# Side-chain changes in a nanobody against a Pseudomonas DUF6572 protein

The nanobody covers a largely helical surface of a DUF6572 domain-containing protein from Pseudomonas, where aromatic and small aliphatic side chains lie among charged ones. The structures and binding effects described here are all computed predictions, and experiments could show something different.

Target sequence, possibly one domain of the protein: MPLDNPGVIDLVSLSPTANEVIVHIVATEPWGEVQLFQLQEKLKGTVAFTADGQLERDYPEATGKQKAIEIRTDFPTSESVEKFISAARKHWCDPEGVRLSVIVQGSHAI

Starting nanobody (VHH): QVQLVETGGGLVQPGGSLRLSCAASGFNFKRNDMGWARQVPGKGLEWVSYIRFTRRTYYQDSVKGRFTISRDNAKSTVYLQMNSLKPEDTAVYYCATSYISLRTGELKVSWGQGTQVTVSS

Numbering runs sequentially along each chain and follows no antibody scheme. Each round makes changes to the parent, the best design so far, and is judged against it.

## CDR2 and CDR3 on the target's helices

Round 1 combines F53→V in CDR2 with L102→H in CDR3. In the parent, F53 rests against target K44, V47, A48 and W92, and L102 against target L36, F37, Q40 and F84. The modelled interaction gets weaker. V53 keeps only A48 and H102 only F37. New contacts elsewhere, including a backbone hydrogen bond from binder I100 to target Q40, apparently do not repay the lost packing, though neither change can be blamed alone.

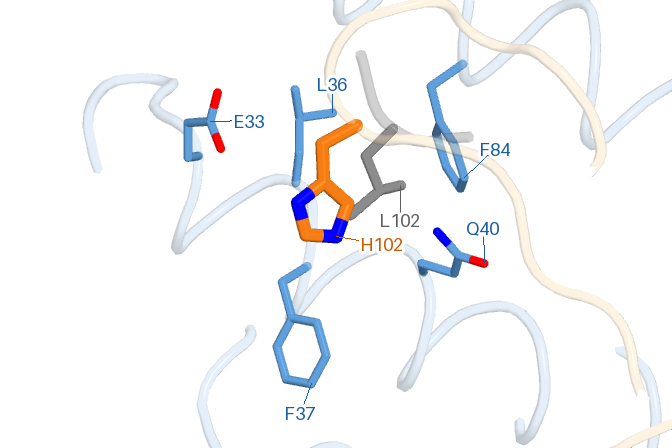
L102→H beside target L36, F37, Q40 and F84, with the old side chain gray, the new one orange and target residues blue. In every panel, a dashed line is a polar contact in that particular model; some don't hold up in repeat predictions, and the text doesn't count them.

Round 2 makes T54→L, replacing a CDR2 threonine that lies against target E96 and hydrogen-bonds to it. This is expected to hurt badly. The nanobody has no reliable placement, plausibly because leucine removes the hydroxyl and puts nonpolar bulk beside a carboxylate.

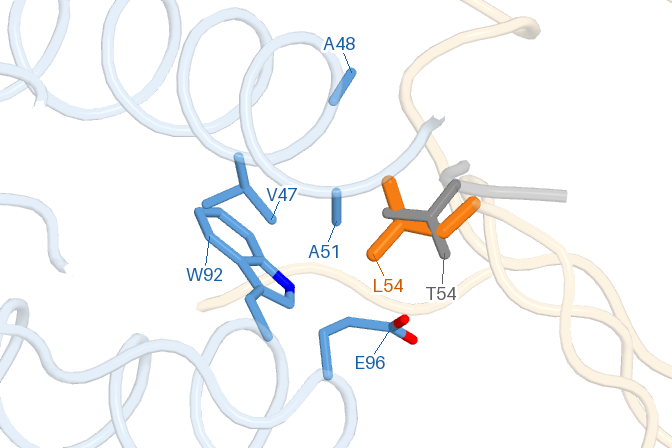
T54→L with target V47, A48, A51, W92 and E96.

Round 3 pairs I100→L with L102→G in CDR3. I100 sits on target F84, A87, A88 and W92, sharing F84 with binder L102. The modelled interaction becomes much weaker, and the bound arrangement is uncertain. Glycine removes a hydrophobic side chain and loosens the loop, while leucine branches differently from isoleucine; either could contribute.

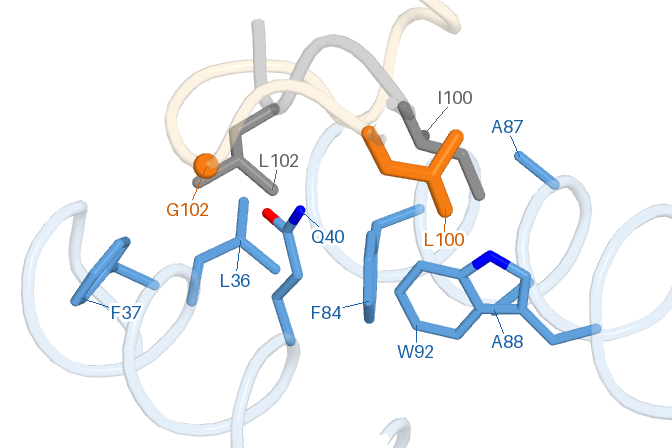
I100→L and L102→G among target L36, F37, Q40, F84, A87, A88 and W92.

## Target K44 and the patch around F37

In round 4, N32→D alters a CDR1 asparagine that hydrogen-bonds to target K44. Predicted binding weakens, and no dependable complex emerges. Aspartate might seem a natural partner for lysine, but this site appears to prefer the neutral amide, perhaps because a charge is costly to remove from water.

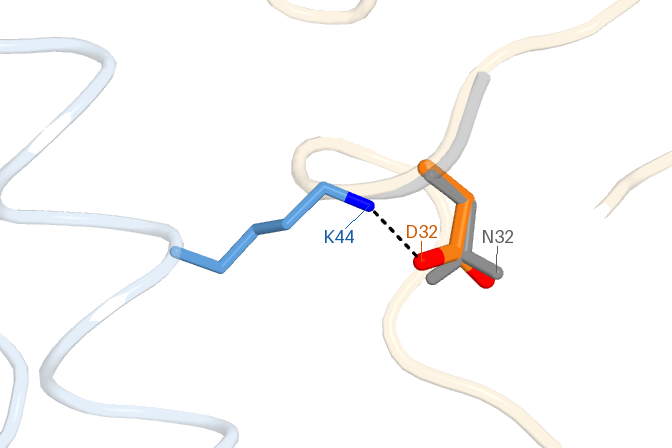
N32→D next to target K44.

Round 5 brings F53→I and L102→T, at the binder positions that cover target K44, V47, A48 and W92 and the patch around target F37. The modelled interaction is about the same, and the parent stays. I53 retains K44 and A48, T102 touches L36, and binder I100 gains a backbone hydrogen bond to target Q40. That bond also appears in round 1, so the difference probably lies in how the side chains fit.

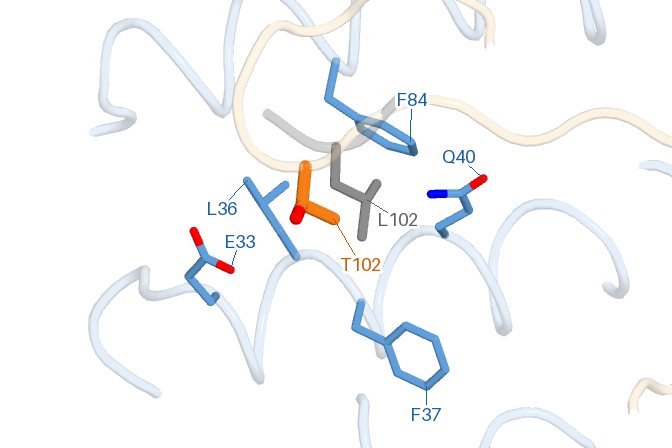
L102→T with target E33, L36, F37, Q40 and F84.

Round 6 combines L102→G with T104→S, changing the leucine on that patch and a CDR3 threonine that only grazes target K83. The pair is expected to hurt greatly, and its contacts cannot be assigned with confidence. Glycine at 102 is shared with round 3, making it the likelier cause, although neither round isolates it.

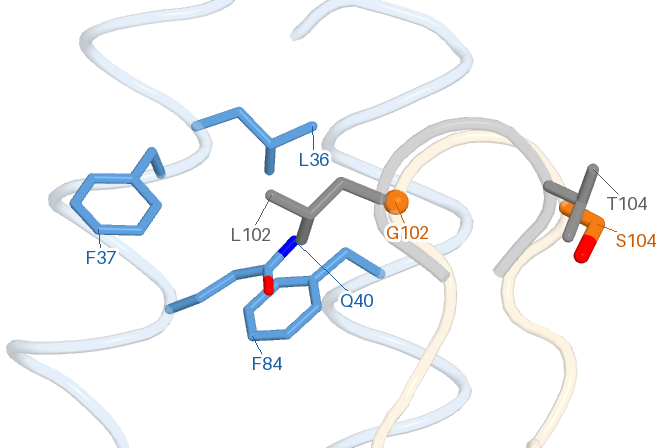
L102→G and T104→S with target L36, F37, Q40 and F84.

## CDR3 beside target K83 and H91

Round 7 introduces G105→L and L107→P. In the parent's CDR3, G105 brushes target K83 and A87, while L107 leans on target H91. A much weaker modelled interaction results, with no trustworthy bound geometry. Added bulk at 105 and a restricted backbone at 107 could each distort the loop.

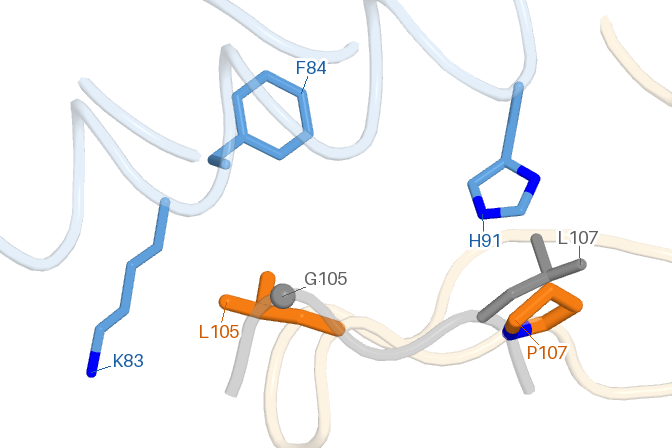
G105→L and L107→P near target K83, F84 and H91.

Round 8 makes L107→P alone, opposite target H91. The change is expected to hurt, though less than the preceding pair, which suggests that G105→L adds its own cost. P107 still meets H91, but binder L102 loses target F84, as if proline shifts other parts of the loop.

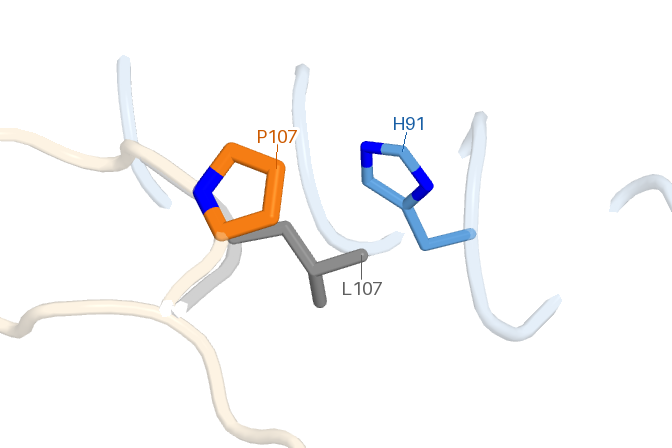
L107→P beside target H91.

Round 9 replaces the same leucine on target H91 through L107→Y. The modelled interaction gets stronger, and this design becomes the parent. The partner is still H91, so the gain may come from a broad aromatic ring fitting the histidine better than leucine does.

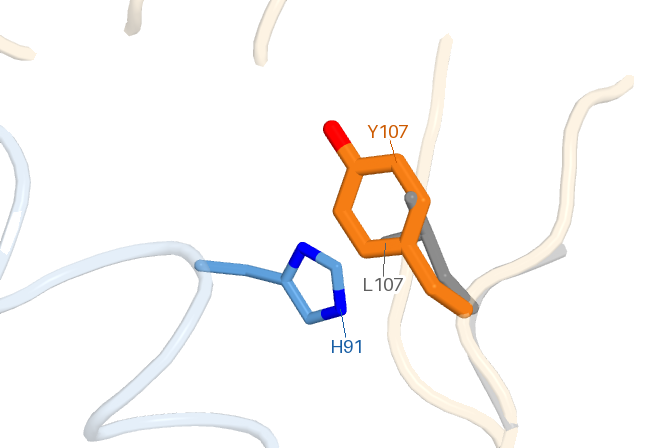
L107→Y beside target H91.

## The margin of CDR2 and the contacts at K44 and E96

In round 10, Y58→E changes a CDR2 residue with no persistent target contact. It is expected to help and is carried forward with Y107. E58 also stays clear of the target, but binder R31 gains a backbone hydrogen bond to target K44, and binder R56 settles against target E96. Binder N28 loses its hydrogen bond to target E41, and binder R52 a salt bridge to E96. This mixed exchange does not clearly explain the gain.

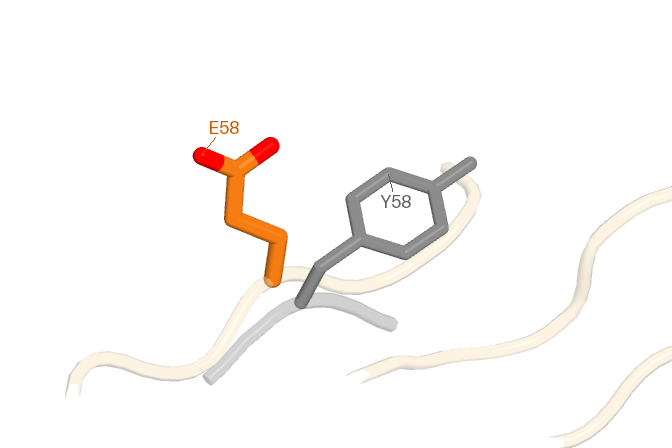
Y58→E, with no target residue near enough to draw.

Round 11 combines R31→M in CDR1 with Y107→H. R31 lies along target K44 and bonds to it through the backbone, while Y107 covers target H91. The modelled interaction weakens sharply. Both replacements keep those contacts, yet binder F53 loses target A48, and binder R56 loses a hydrogen bond to the backbone of target P95. The cost may be indirect and cannot be divided between the changes.

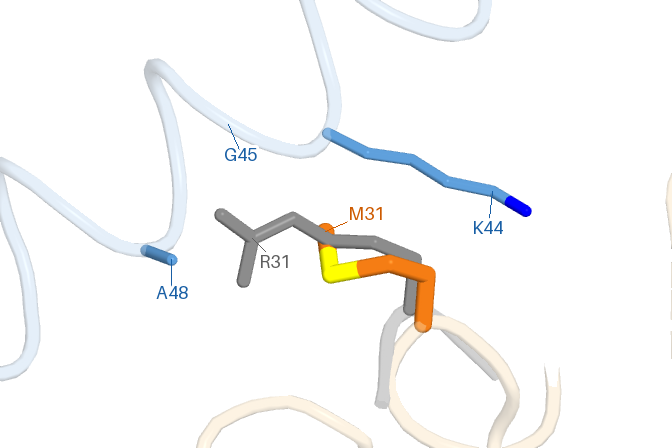
R31→M with target K44, G45 and A48.

Round 12 makes R56→Y and Y107→T. Besides its bond to the P95 backbone, R56 in CDR2 rests on target E96 and forms a salt bridge with it; Y107 faces target H91. Together the changes are expected to hurt severely, leaving the binding mode unresolved. Tyrosine cannot supply the positive charge and threonine offers H91 little surface, so both are plausible causes.

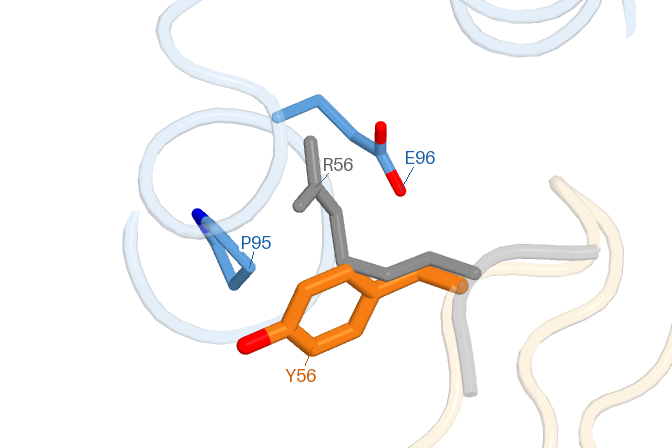
R56→Y near target P95 and E96.

## The target from S80 to E96 and nearby loop positions

Round 13 makes G105→R, where the glycine lightly touches target K83 and A87. The modelled interaction gets far weaker, despite new contacts. R105 reaches target L36, K83 and F84 and hydrogen-bonds to S80, binder T104 and E106 engage K83, and binder N28 regains target E41. However, binder R52 and R56 lose their bonds to the target backbone, and binder L102 loses L36. Accommodating arginine seems to displace the existing interface.

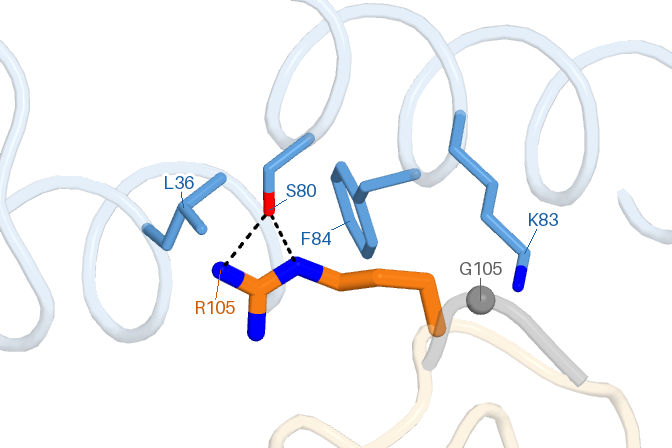
G105→R among target L36, S80, K83 and F84.

In round 14, R52→P replaces a CDR2 arginine that hydrogen-bonds to the backbone of target H91 and lies against P95. This is expected to hurt. P52 merely skims target E96, probably because proline has neither the reach nor a hydrogen-bond donor to serve H91.

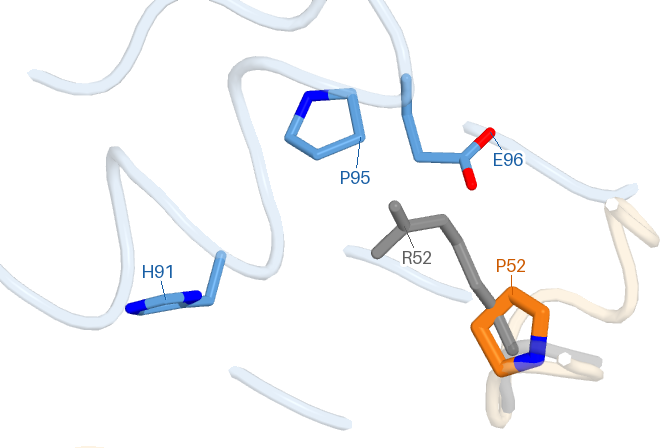
R52→P with target H91, P95 and E96.

Round 15 pairs T57→I in CDR2 with S101→D in CDR3; neither original residue touches the target consistently. The result is a stronger modelled interaction, and both changes join the parent. The new residues make no lasting target contact either, so contacts leave the gain unexplained. An effect on loop shape or charge is possible, from either change or both.

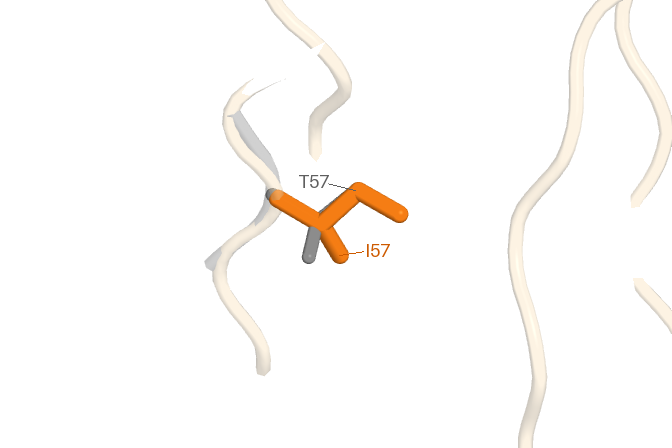
T57→I, with no target residue within drawing range.

Round 16 makes T104→N at a CDR3 position in marginal contact with target K83. Predicted binding is essentially unchanged, and the parent is retained. N104 touches K83 just as lightly, consistent with a peripheral site that accepts either small polar residue.

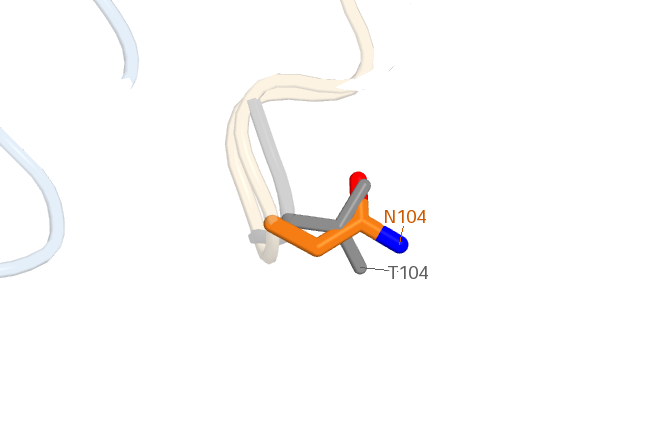
T104→N, with no target residue close enough to appear.

In round 17, Y107→F removes the hydroxyl from the ring lying on target H91. The modelled interaction holds about level, and tyrosine stays. F107 keeps the H91 contact, suggesting that the ring supplies the benefit and the hydroxyl matters little.

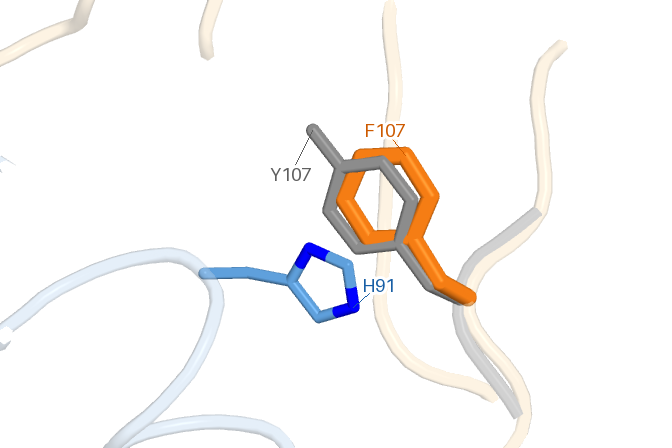
Y107→F beside target H91.

Round 18 makes G105→W at the glycine bordering target K83 and A87. It is expected to hurt a great deal. W105 spreads over target L36, S80, K83 and F84, while binder L102 loses L36 and binder R31 loses its backbone bond to target K44. As with arginine, a large side chain here appears to compete with L102 and disturb distant contacts.

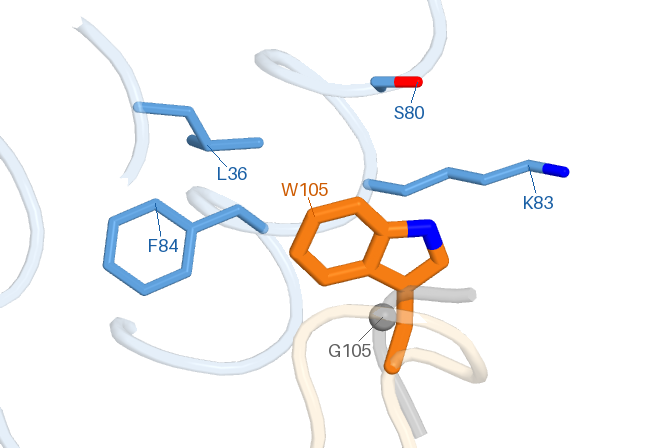
G105→W among target L36, S80, K83 and F84.

Round 19 combines N28→T in CDR1 with R52→K. N28 now only brushes target E41, whereas R52 bonds to the backbone of target H91 and rests on P95. The modelled interaction shows little difference, and neither change is kept. T28 remains marginal, and K52 preserves the H91 bond without the P95 packing. Alongside round 14, this suggests that the hydrogen bond matters more than the packing.

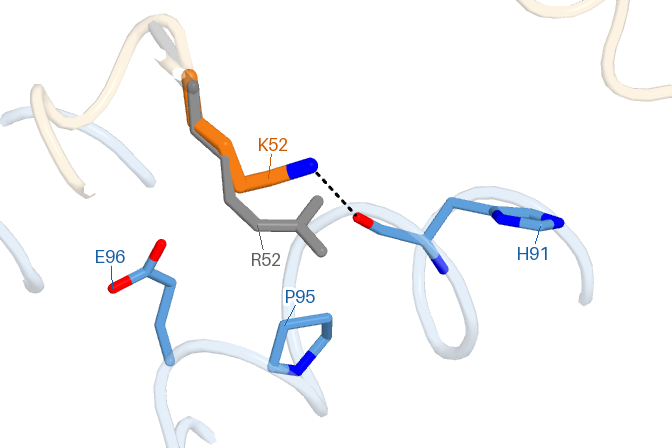
R52→K with target H91, P95 and E96.

## The interface as a whole

The best design comes from round 15 and carries T57→I, Y58→E, S101→D and L107→Y. Its modelled interaction is far stronger than that of the starting nanobody, and its interface is predicted with confidence.

Final sequence: QVQLVETGGGLVQPGGSLRLSCAASGFNFKRNDMGWARQVPGKGLEWVSYIRFTRRIEYQDSVKGRFTISRDNAKSTVYLQMNSLKPEDTAVYYCATSYIDLRTGEYKVSWGQGTQVTVSS

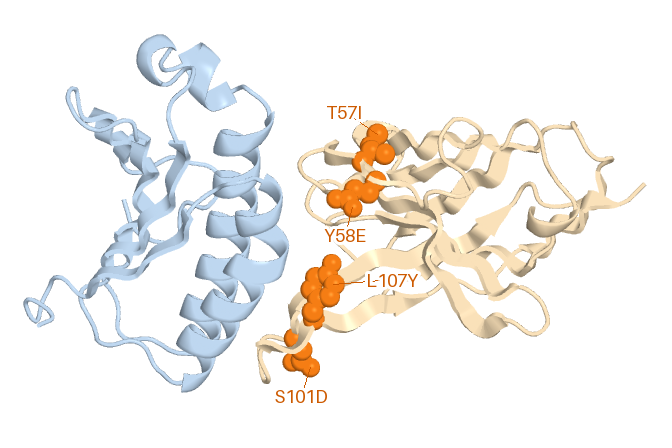
The final complex, with the target pale blue, the binder pale orange and side chains that differ from the start as orange spheres.

The predictions favor a hydrophobic center, with binder F53 on target V47, A48 and W92, binder I100 on target F84, A87, A88 and W92, and binder L102 on target L36, F37 and F84. There is some latitude, since isoleucine at 53 with threonine at 102 is tolerated. Against target H91, they favor tyrosine or phenylalanine at binder position 107.

Around that center, the predictions favor specific polar partners. Target K44 takes the backbone of binder R31 and a neutral amide at 32. Target E96 takes threonine at 54 and arginine at 56, although the arginine's role is not isolated. The backbone of target H91 suits a long donor at 52, arginine or lysine. Outside direct contact, binder E58 and the pair I57 and D101 are favored for reasons that remain unclear.

The predictions argue against proline at binder positions 52 and 107, leucine at 54, aspartate at 32 and probably glycine at 102. They also favor keeping glycine at 105, where large side chains gain contacts of their own at the apparent expense of the rest of the interface.